Student: The target is a cupin domain-containing protein from Salinimicrobium, possibly just one domain of it. Its site combines largely hydrophobic strand residues with loops rich in polar and charged ones, and the binder is a nanobody.

The target sequence: MLVKEIISELPTATKILVRKFEQEAGSHVLAIGLNKDVILKEHKSDIPARILVIKGAVTYIAGEKRTRLELFDEHIIPVGEYHAVQPHEDSIFLVIKK

The starting nanobody: EVQLVESGGRLVRTGGSLRLSCAASGDIDSINIMGWFRQAPGKEREVVAEIQILLGGTWHADFVKGRFTISRDNAKNTVYLQMNSLKPEDTAVYYCAADLLRSRRPGYDHWGQGTQVTVSS

The two are predicted to dock like this:
Amino acid sequence: MLVKEIISELPTATKILVRKFEQEAGSHVLAIGLNKDVILKEHKSDIPARILVIKGAVTYIAGEKRTRLELFDEHIIPVGEYHAVQPHEDSIFLVIKK
Amino acid sequence: EVQLVESGGRLVRTGGSLRLSCAASGDIDSINIMGWFRQAPGKEREVVAEIQILLGGTWHADFVKGRFTISRDNAKNTVYLQMNSLKPEDTAVYYCAADLLRSRRPGYDHWGQGTQVTVSS
Repeated sequence: MLVKEIISELPTATKILVRKFEQEAGSHVLAIGLNKDVILKEHKSDIPARILVIKGAVTYIAGEKRTRLELFDEHIIPVGEYHAVQPHEDSIFLVIKK
Repeated sequence: EVQLVESGGRLVRTGGSLRLSCAASGDIDSINIMGWFRQAPGKEREVVAEIQILLGGTWHADFVKGRFTISRDNAKNTVYLQMNSLKPEDTAVYYCAADLLRSRRPGYDHWGQGTQVTVSS
């Protein structure tokens, strides 16, 4: 189970944890795990995406904009927007692309 | 097993452009992040740019922002570093590296042999 694998590794992870849900076509869904001390550092995406928090809480950081995302909050990631994700505790979120 | 082969390094003049390629083979579905690093003589290896294979995100070090661009082709087996506005300070051996999805050790798991980039005045 992809999310259960992330949960088991999360307390000791020193890198971002990434798992891809297999799909035949259409949207791509990734599960991202961040230990509380691991930041998803600044980057940008070339396709539209949505972030959905399924464990913990994170802050979406884009330039000076800071958006706190609690459990089950969603946020649209615009194409080309540089952003980072800072966890407040061990966190898991989905990245839904397309 | 993942294998990485860099190519494209050569002598170019200041202000010139160069494109480096990194071809990945083997267990490529295991790759999470690919990156370009460089090491100049007498200096520590430093990260230049990274691309997240599944997440699709890219990151560039401040010293190359606006000049270098990491990208990959549609086949997802080759990562590029487009280098524009080259300076003598960019002279280094450039390495391609891959970090694996399920690796638990810090840092990158696989490295290419390196390709020399020399920028003349």

Tutor: Numbering runs sequentially along each chain, not by an antibody scheme. All structures and binding effects here come from prediction rather than measurement. Each design mutates the best so far, called the parent.

Student: In the binder's CDR2, Thr58 makes a backbone-to-backbone hydrogen bond with target Lys44. Is T58G good or bad for binding?

Tutor: Neither, by prediction, so the parent stays. Gly58 loses that bond, while binder Leu101 gains a backbone hydrogen bond to target Arg19, which may compensate.

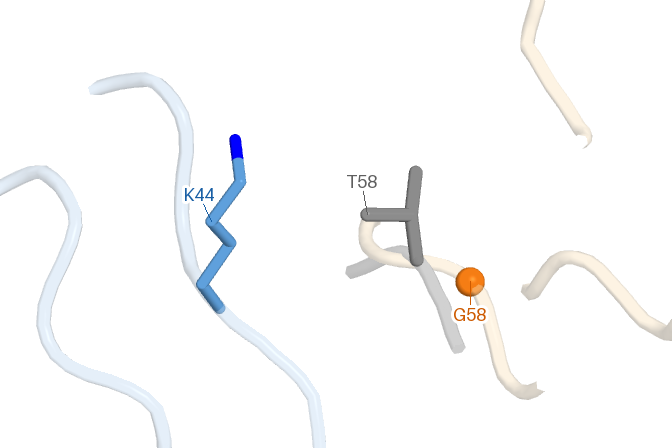
T58G beside target Lys44, with the old side chain gray, the new residue orange and the target blue. Only one of the repeated predictions is pictured each time, with dashes for its possible hydrogen bonds; a bond that most other predictions lack is treated as absent in the text.

Student: Gln52 in CDR2 only grazes target Leu40 and His43. How does Q52S bind compared with the parent?

Tutor: Far more weakly, in the model. No reliable pose emerges, so the reason is uncertain, but serine may be too short to fill this space.

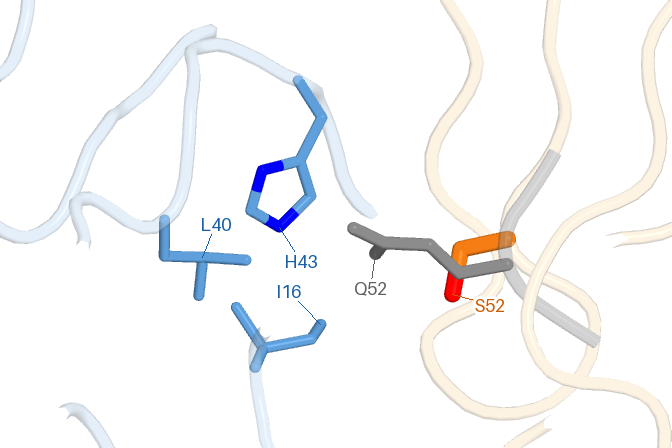
Q52S with target Ile16, Leu40 and His43.

Student: One design combines N32L in CDR1 with Q52Y and G56S in CDR2. The old contacts are all faint: Asn32 with target Ile16 and Val18, Gln52 as before, Gly56 with target Lys44 and Lys97. These mutations would impair recognition. True?

Tutor: Not true; predicted recognition improves greatly, and this becomes the parent. Leu32 rests against target Ile16, and Tyr52 against Ile16, Leu40, Lys41 and His43, while Ser56 stays peripheral. Binder Trp59 and His60 also pick up target Tyr82, though Leu54 and Leu55 lose some contacts. Burying more hydrophobic surface probably helps, but no single mutation can take the credit.

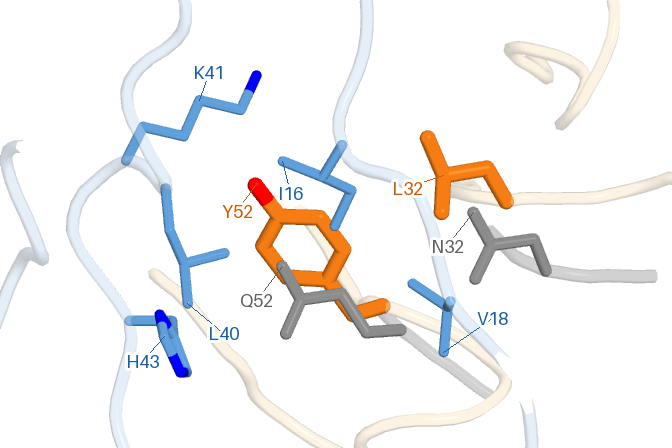
Q52Y and N32L with target Ile16, Val18, Leu40, Lys41 and His43.

Student: Trp59 in CDR2 lies against target Glu42 and Tyr82. Good or bad: W59K?

Tutor: Neither, as computed, and Trp59 stays. Lysine forms a salt bridge with Glu42 and still reaches Tyr82, but binder His60 and Lys65 each lose a contact with that tyrosine. The changes seem to cancel.

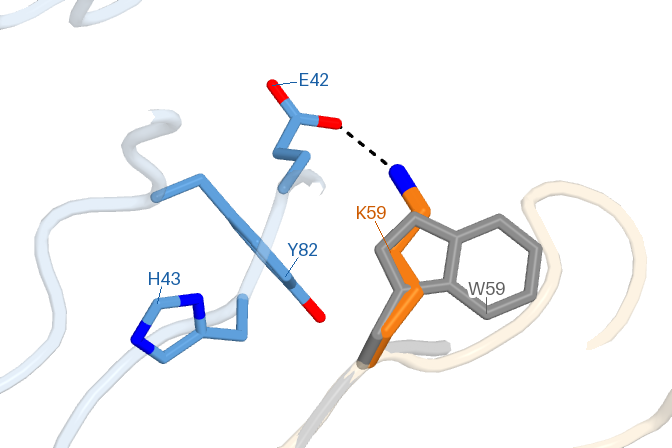
W59K with target Glu42, His43 and Tyr82.

Student: Gly57 in CDR2 brushes target His43 and Lys44. How does G57Q compare with the parent?

Tutor: It is predicted to bind far more weakly, and the model cannot place it confidently. The loop may lack room for a side chain, or need glycine's unusual backbone angles.

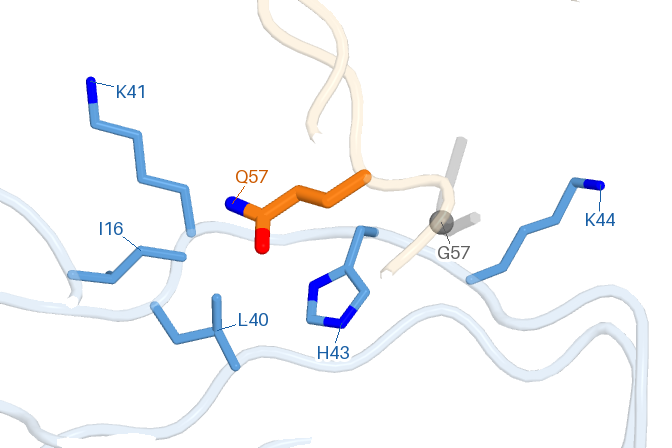
G57Q with target Ile16, Leu40, Lys41, His43 and Lys44.

Student: Binder Thr58 still has its backbone bond to target Lys44. T58E would impair recognition. True?

Tutor: True, and severely, by prediction. Glu58 forms a salt bridge with Lys44, but the backbone bond goes, and binder Tyr52, Leu54 and Trp59 each lose packing. The charge pair and some gains elsewhere apparently cannot make up for a loop that sits differently.

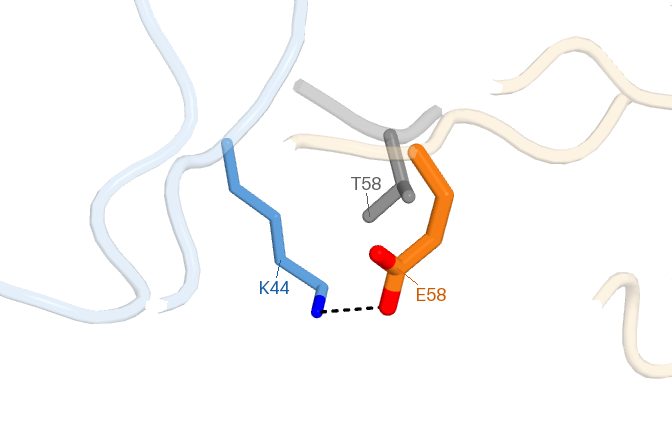
T58E beside target Lys44.

Student: Back to binder Trp59, against target Glu42 and Tyr82. Is W59S good or bad?

Tutor: Bad, in the model. Ser59 meets target His43 instead, and binder His60 loses its backbone bond to Tyr82. Since lysine is tolerated, reach probably matters more here than an aromatic ring.

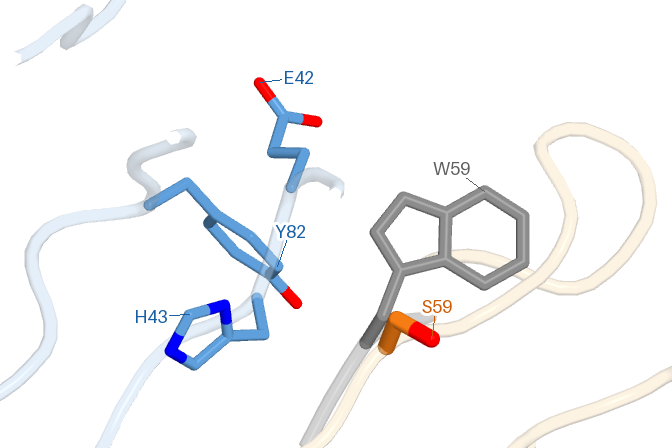
W59S with target Glu42, His43 and Tyr82.

Student: In CDR3, the backbone of Leu100 hydrogen-bonds to target Lys15. Describe how L100T binds.

Tutor: More tightly than the parent, as predicted, so it is carried forward. The bond remains, and binder Tyr52 and Arg104 gain hydrogen bonds to the backbones of target Lys41 and Thr12, respectively, though binder Arg102 loses a salt bridge. The benefit looks indirect, perhaps through loop shape.

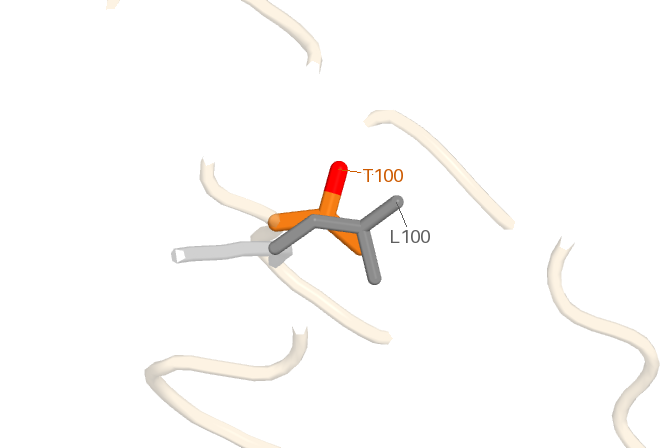
L100T, with no target residue near enough to draw.

Student: Its neighbor Leu101 only skims target Ile16. L101N would impair recognition. True?

Tutor: Not true; modelled recognition improves, making this the parent. Asn101 has no lasting target contact, so contacts do not explain the gain. A polar residue may simply suit a position with little to bury.

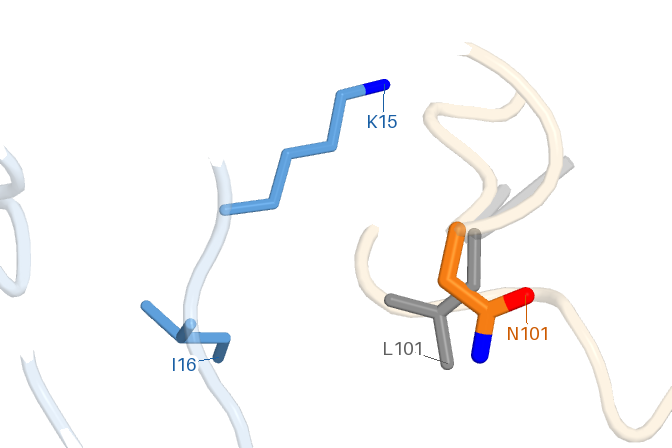
L101N with target Lys15 and Ile16.

Student: Arg104 in CDR3 hydrogen-bonds to the backbone of target Thr12, and through its own backbone to Thr14. Good or bad: R104K?

Tutor: Neither, by prediction, and the parent stays. Lysine keeps only the Thr14 bond, suggesting that the bond to Thr12 is dispensable.

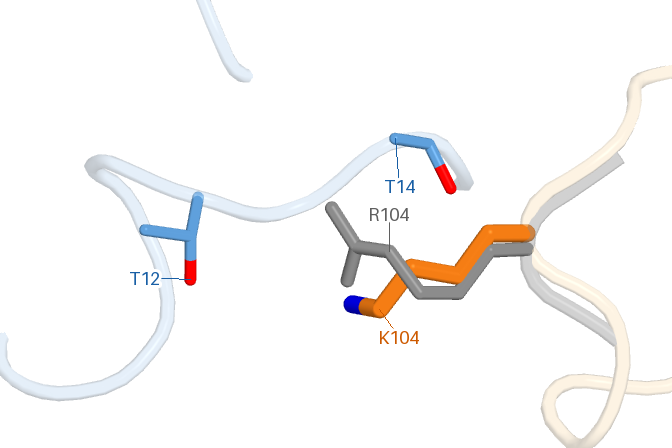
R104K with target Thr12 and Thr14.

Student: Binder Leu32 sits against target Lys15 and Ile16. How does L32F compare?

Tutor: Its computed binding is far weaker. Phenylalanine touches the same residues, so the contacts offer no clear explanation. Its large, rigid ring may fit less comfortably.

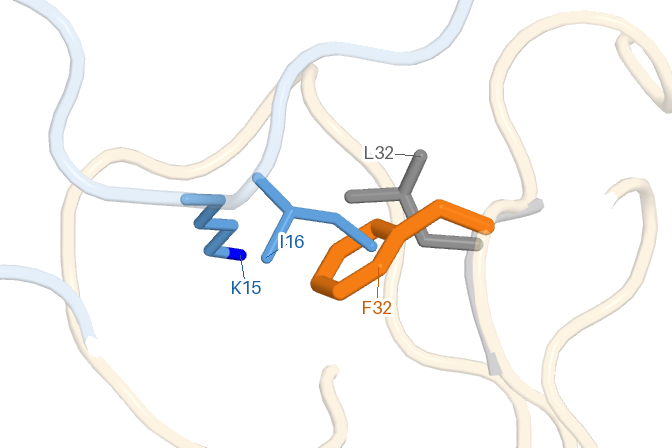
L32F with target Lys15 and Ile16.

Student: Leu55 in CDR2 nestles among target Leu30, Ile32, Leu40 and His43, its backbone bonded to Lys97. L55D would impair recognition. True?

Tutor: True; the predicted loss is large. Asp55 keeps the backbone bond and adds a salt bridge to Lys97, but of its packing partners only Leu30 remains. Stripping water from a carboxylate in this greasy patch probably costs more than the bridge returns.

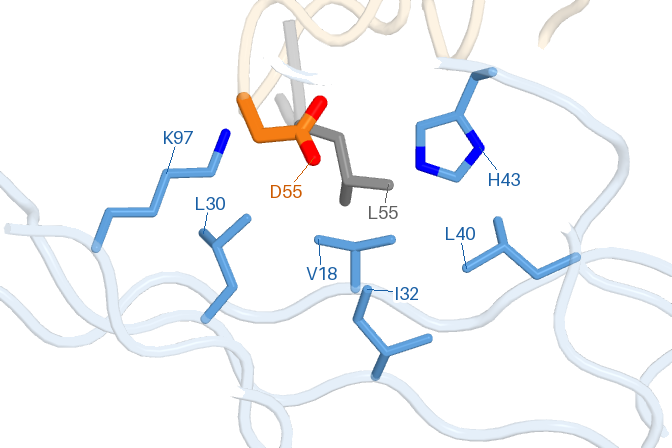
L55D with target Val18, Leu30, Ile32, Leu40, His43 and Lys97.

Student: Binder Thr100 holds target Lys15 through its backbone. Is T100D good or bad?

Tutor: Bad, by prediction. The bond persists and binder Asp109 even gains a salt bridge to Lys15, so the contacts leave this unexplained. Another negative charge beside binder Asp99 might unsettle the loop.

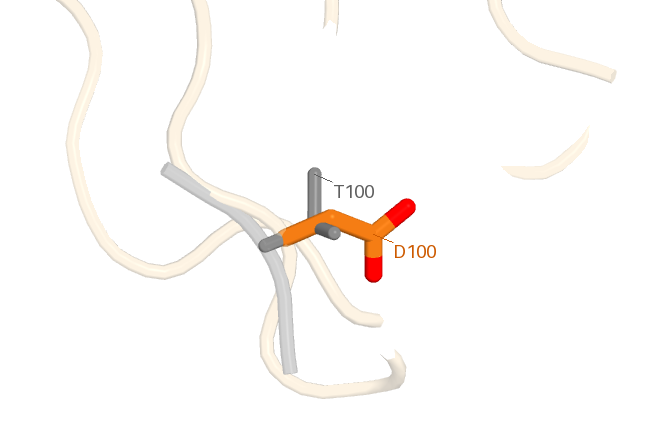
T100D, with no target residue near enough to draw.

Student: Returning to binder Leu55, among target Leu30, Ile32, Leu40 and His43, how does L55S bind?

Tutor: Far more weakly than the parent, in the model. Only the backbone bond to target Lys97 survives. Serine is uncharged, so lost hydrophobic packing is the likely problem it shares with aspartate.

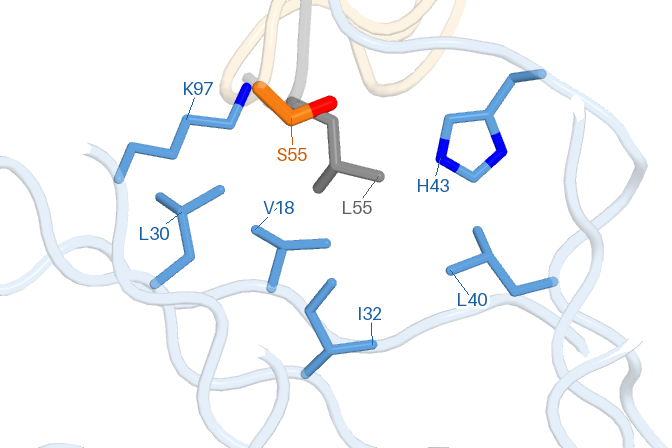
L55S with target Val18, Leu30, Ile32, Leu40, His43 and Lys97.

Student: Gly107 in CDR3 lightly touches target Lys15. G107P would impair recognition. True?

Tutor: True, predicted recognition falls sharply. There is no trustworthy pose to inspect, but proline restricts the backbone and may forbid a shape that CDR3 needs.

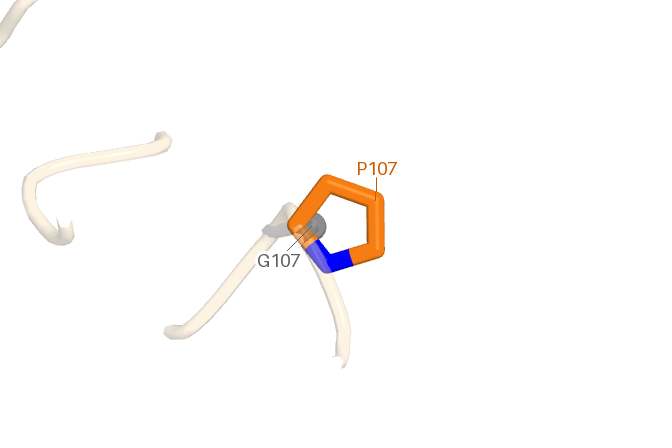
G107P laid onto the parent's pose, with no target residue near enough to draw.

Student: Binder Leu54 leans on target Val18, Thr100 bonds to target Lys15, and Arg104 to target Thr12 and Thr14. Good or bad: L54V, T100I and R104G together?

Tutor: Very bad, as computed. Val54 and Ile100 keep their partners, but Gly104 loses both bonds. Binder Leu55 also leaves target Ile32, and binder Ser103 loses its bond to Lys15. A looser CDR3 is plausible, though the mutations' effects cannot be separated.

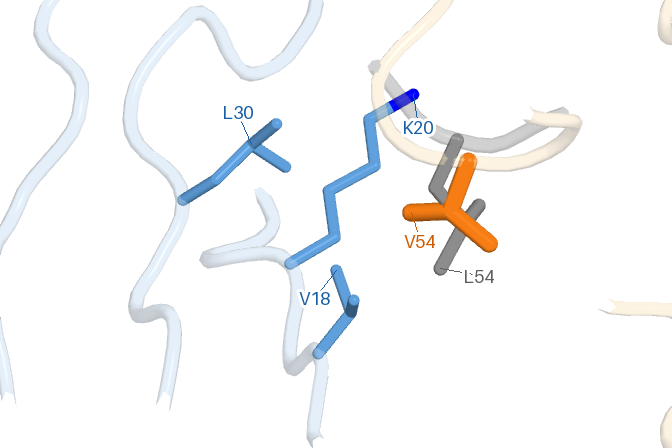
L54V with target Val18, Lys20 and Leu30.

Student: Binder Tyr52 contacts target Ile16, Leu40, His43 and the Lys41 backbone. Trp59 covers target Glu42 and Tyr82, and Arg104 holds the same threonines. How does a design with Y52I, W59M and R104L compare?

Tutor: It is expected to bind far more weakly. The pose shifts: Ile52 meets target Ile16 and Val18, Met59 has no stable partner, and Leu104 just grazes target Glu5 and Arg19. Several anchors go at once, so no one mutation can be blamed.

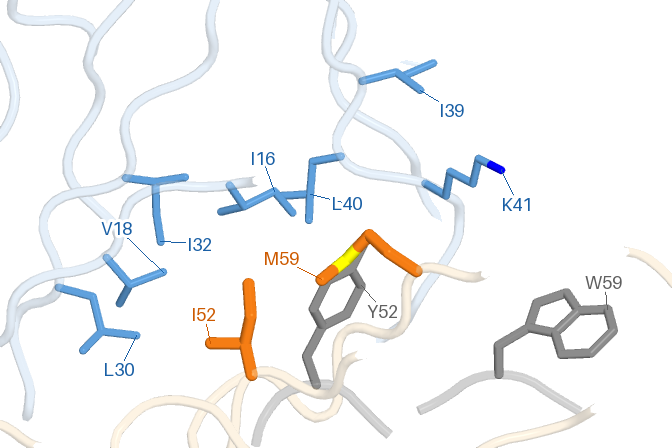
Y52I and W59M with target residues including Ile16, Val18, Leu40 and Lys41.

Student: Ser56 in CDR2 hardly reaches target Lys44 and Lys97. S56E would impair recognition. True?

Tutor: Not true; predicted recognition holds steady, and the parent stays. Glutamate bridges to neither lysine, probably remaining mostly in water.

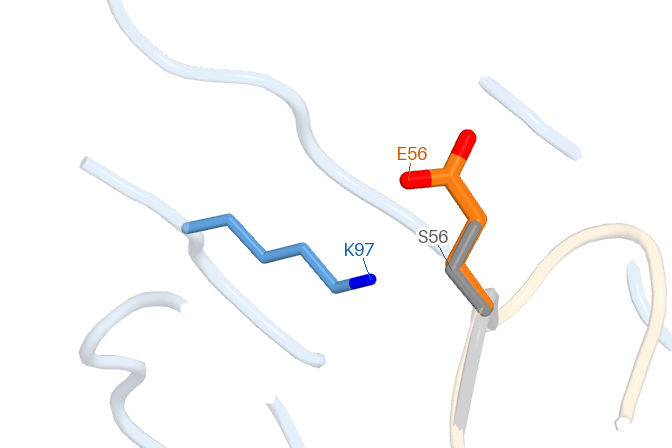
S56E beside target Lys97.

Student: Which design is best overall?

Tutor: The one carrying N32L, Q52Y, G56S, L100T and L101N. It is predicted to bind far better than the start, with a confidently modelled interface.

Its sequence: EVQLVESGGRLVRTGGSLRLSCAASGDIDSILIMGWFRQAPGKEREVVAEIYILLSGTWHADFVKGRFTISRDNAKNTVYLQMNSLKPEDTAVYYCAADTNRSRRPGYDHWGQGTQVTVSS

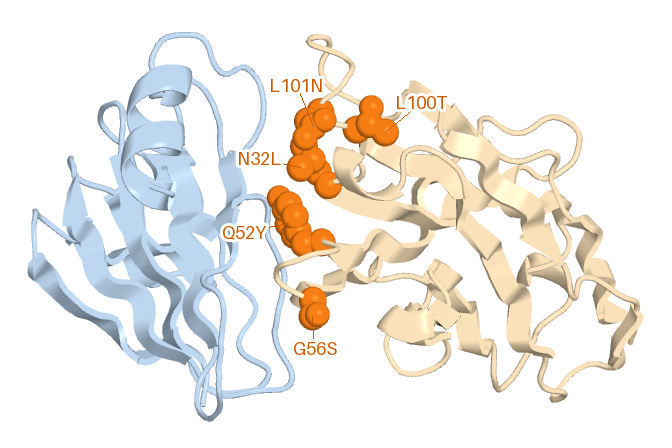
The final complex, with the target pale blue, the binder pale orange and side chains that differ from the start as orange spheres.

Student: What does this target want from a binder?

Tutor: The predictions favor well-fitted packing: binder Leu55 among target Leu30, Ile32, Leu40 and His43, tyrosine at binder position 52 across target Ile16, Leu40 and His43, and leucine rather than phenylalanine at binder position 32. Position 59 seems to need a long side chain, tryptophan or lysine, that reaches target Glu42 and Tyr82.

Around that core, the favored design keeps Thr58's backbone bond to target Lys44, salt bridges from Glu50 to target Lys41 and Asp99 to target Lys15, and CDR3 backbone bonds to that same Lys15. Neutral polar residues do best at binder positions 100 and 101, while 56 accepts glutamate and 104 accepts lysine.

The predictions disfavor shrinking binder positions 52, 55 or 59 to serine, replacing Gly57 with glutamine or Gly107 with proline, and placing acids at 55, 58 or 100. Although the site is rich in lysines, a new salt bridge there appears a poor trade for hydrophobic packing or backbone fit.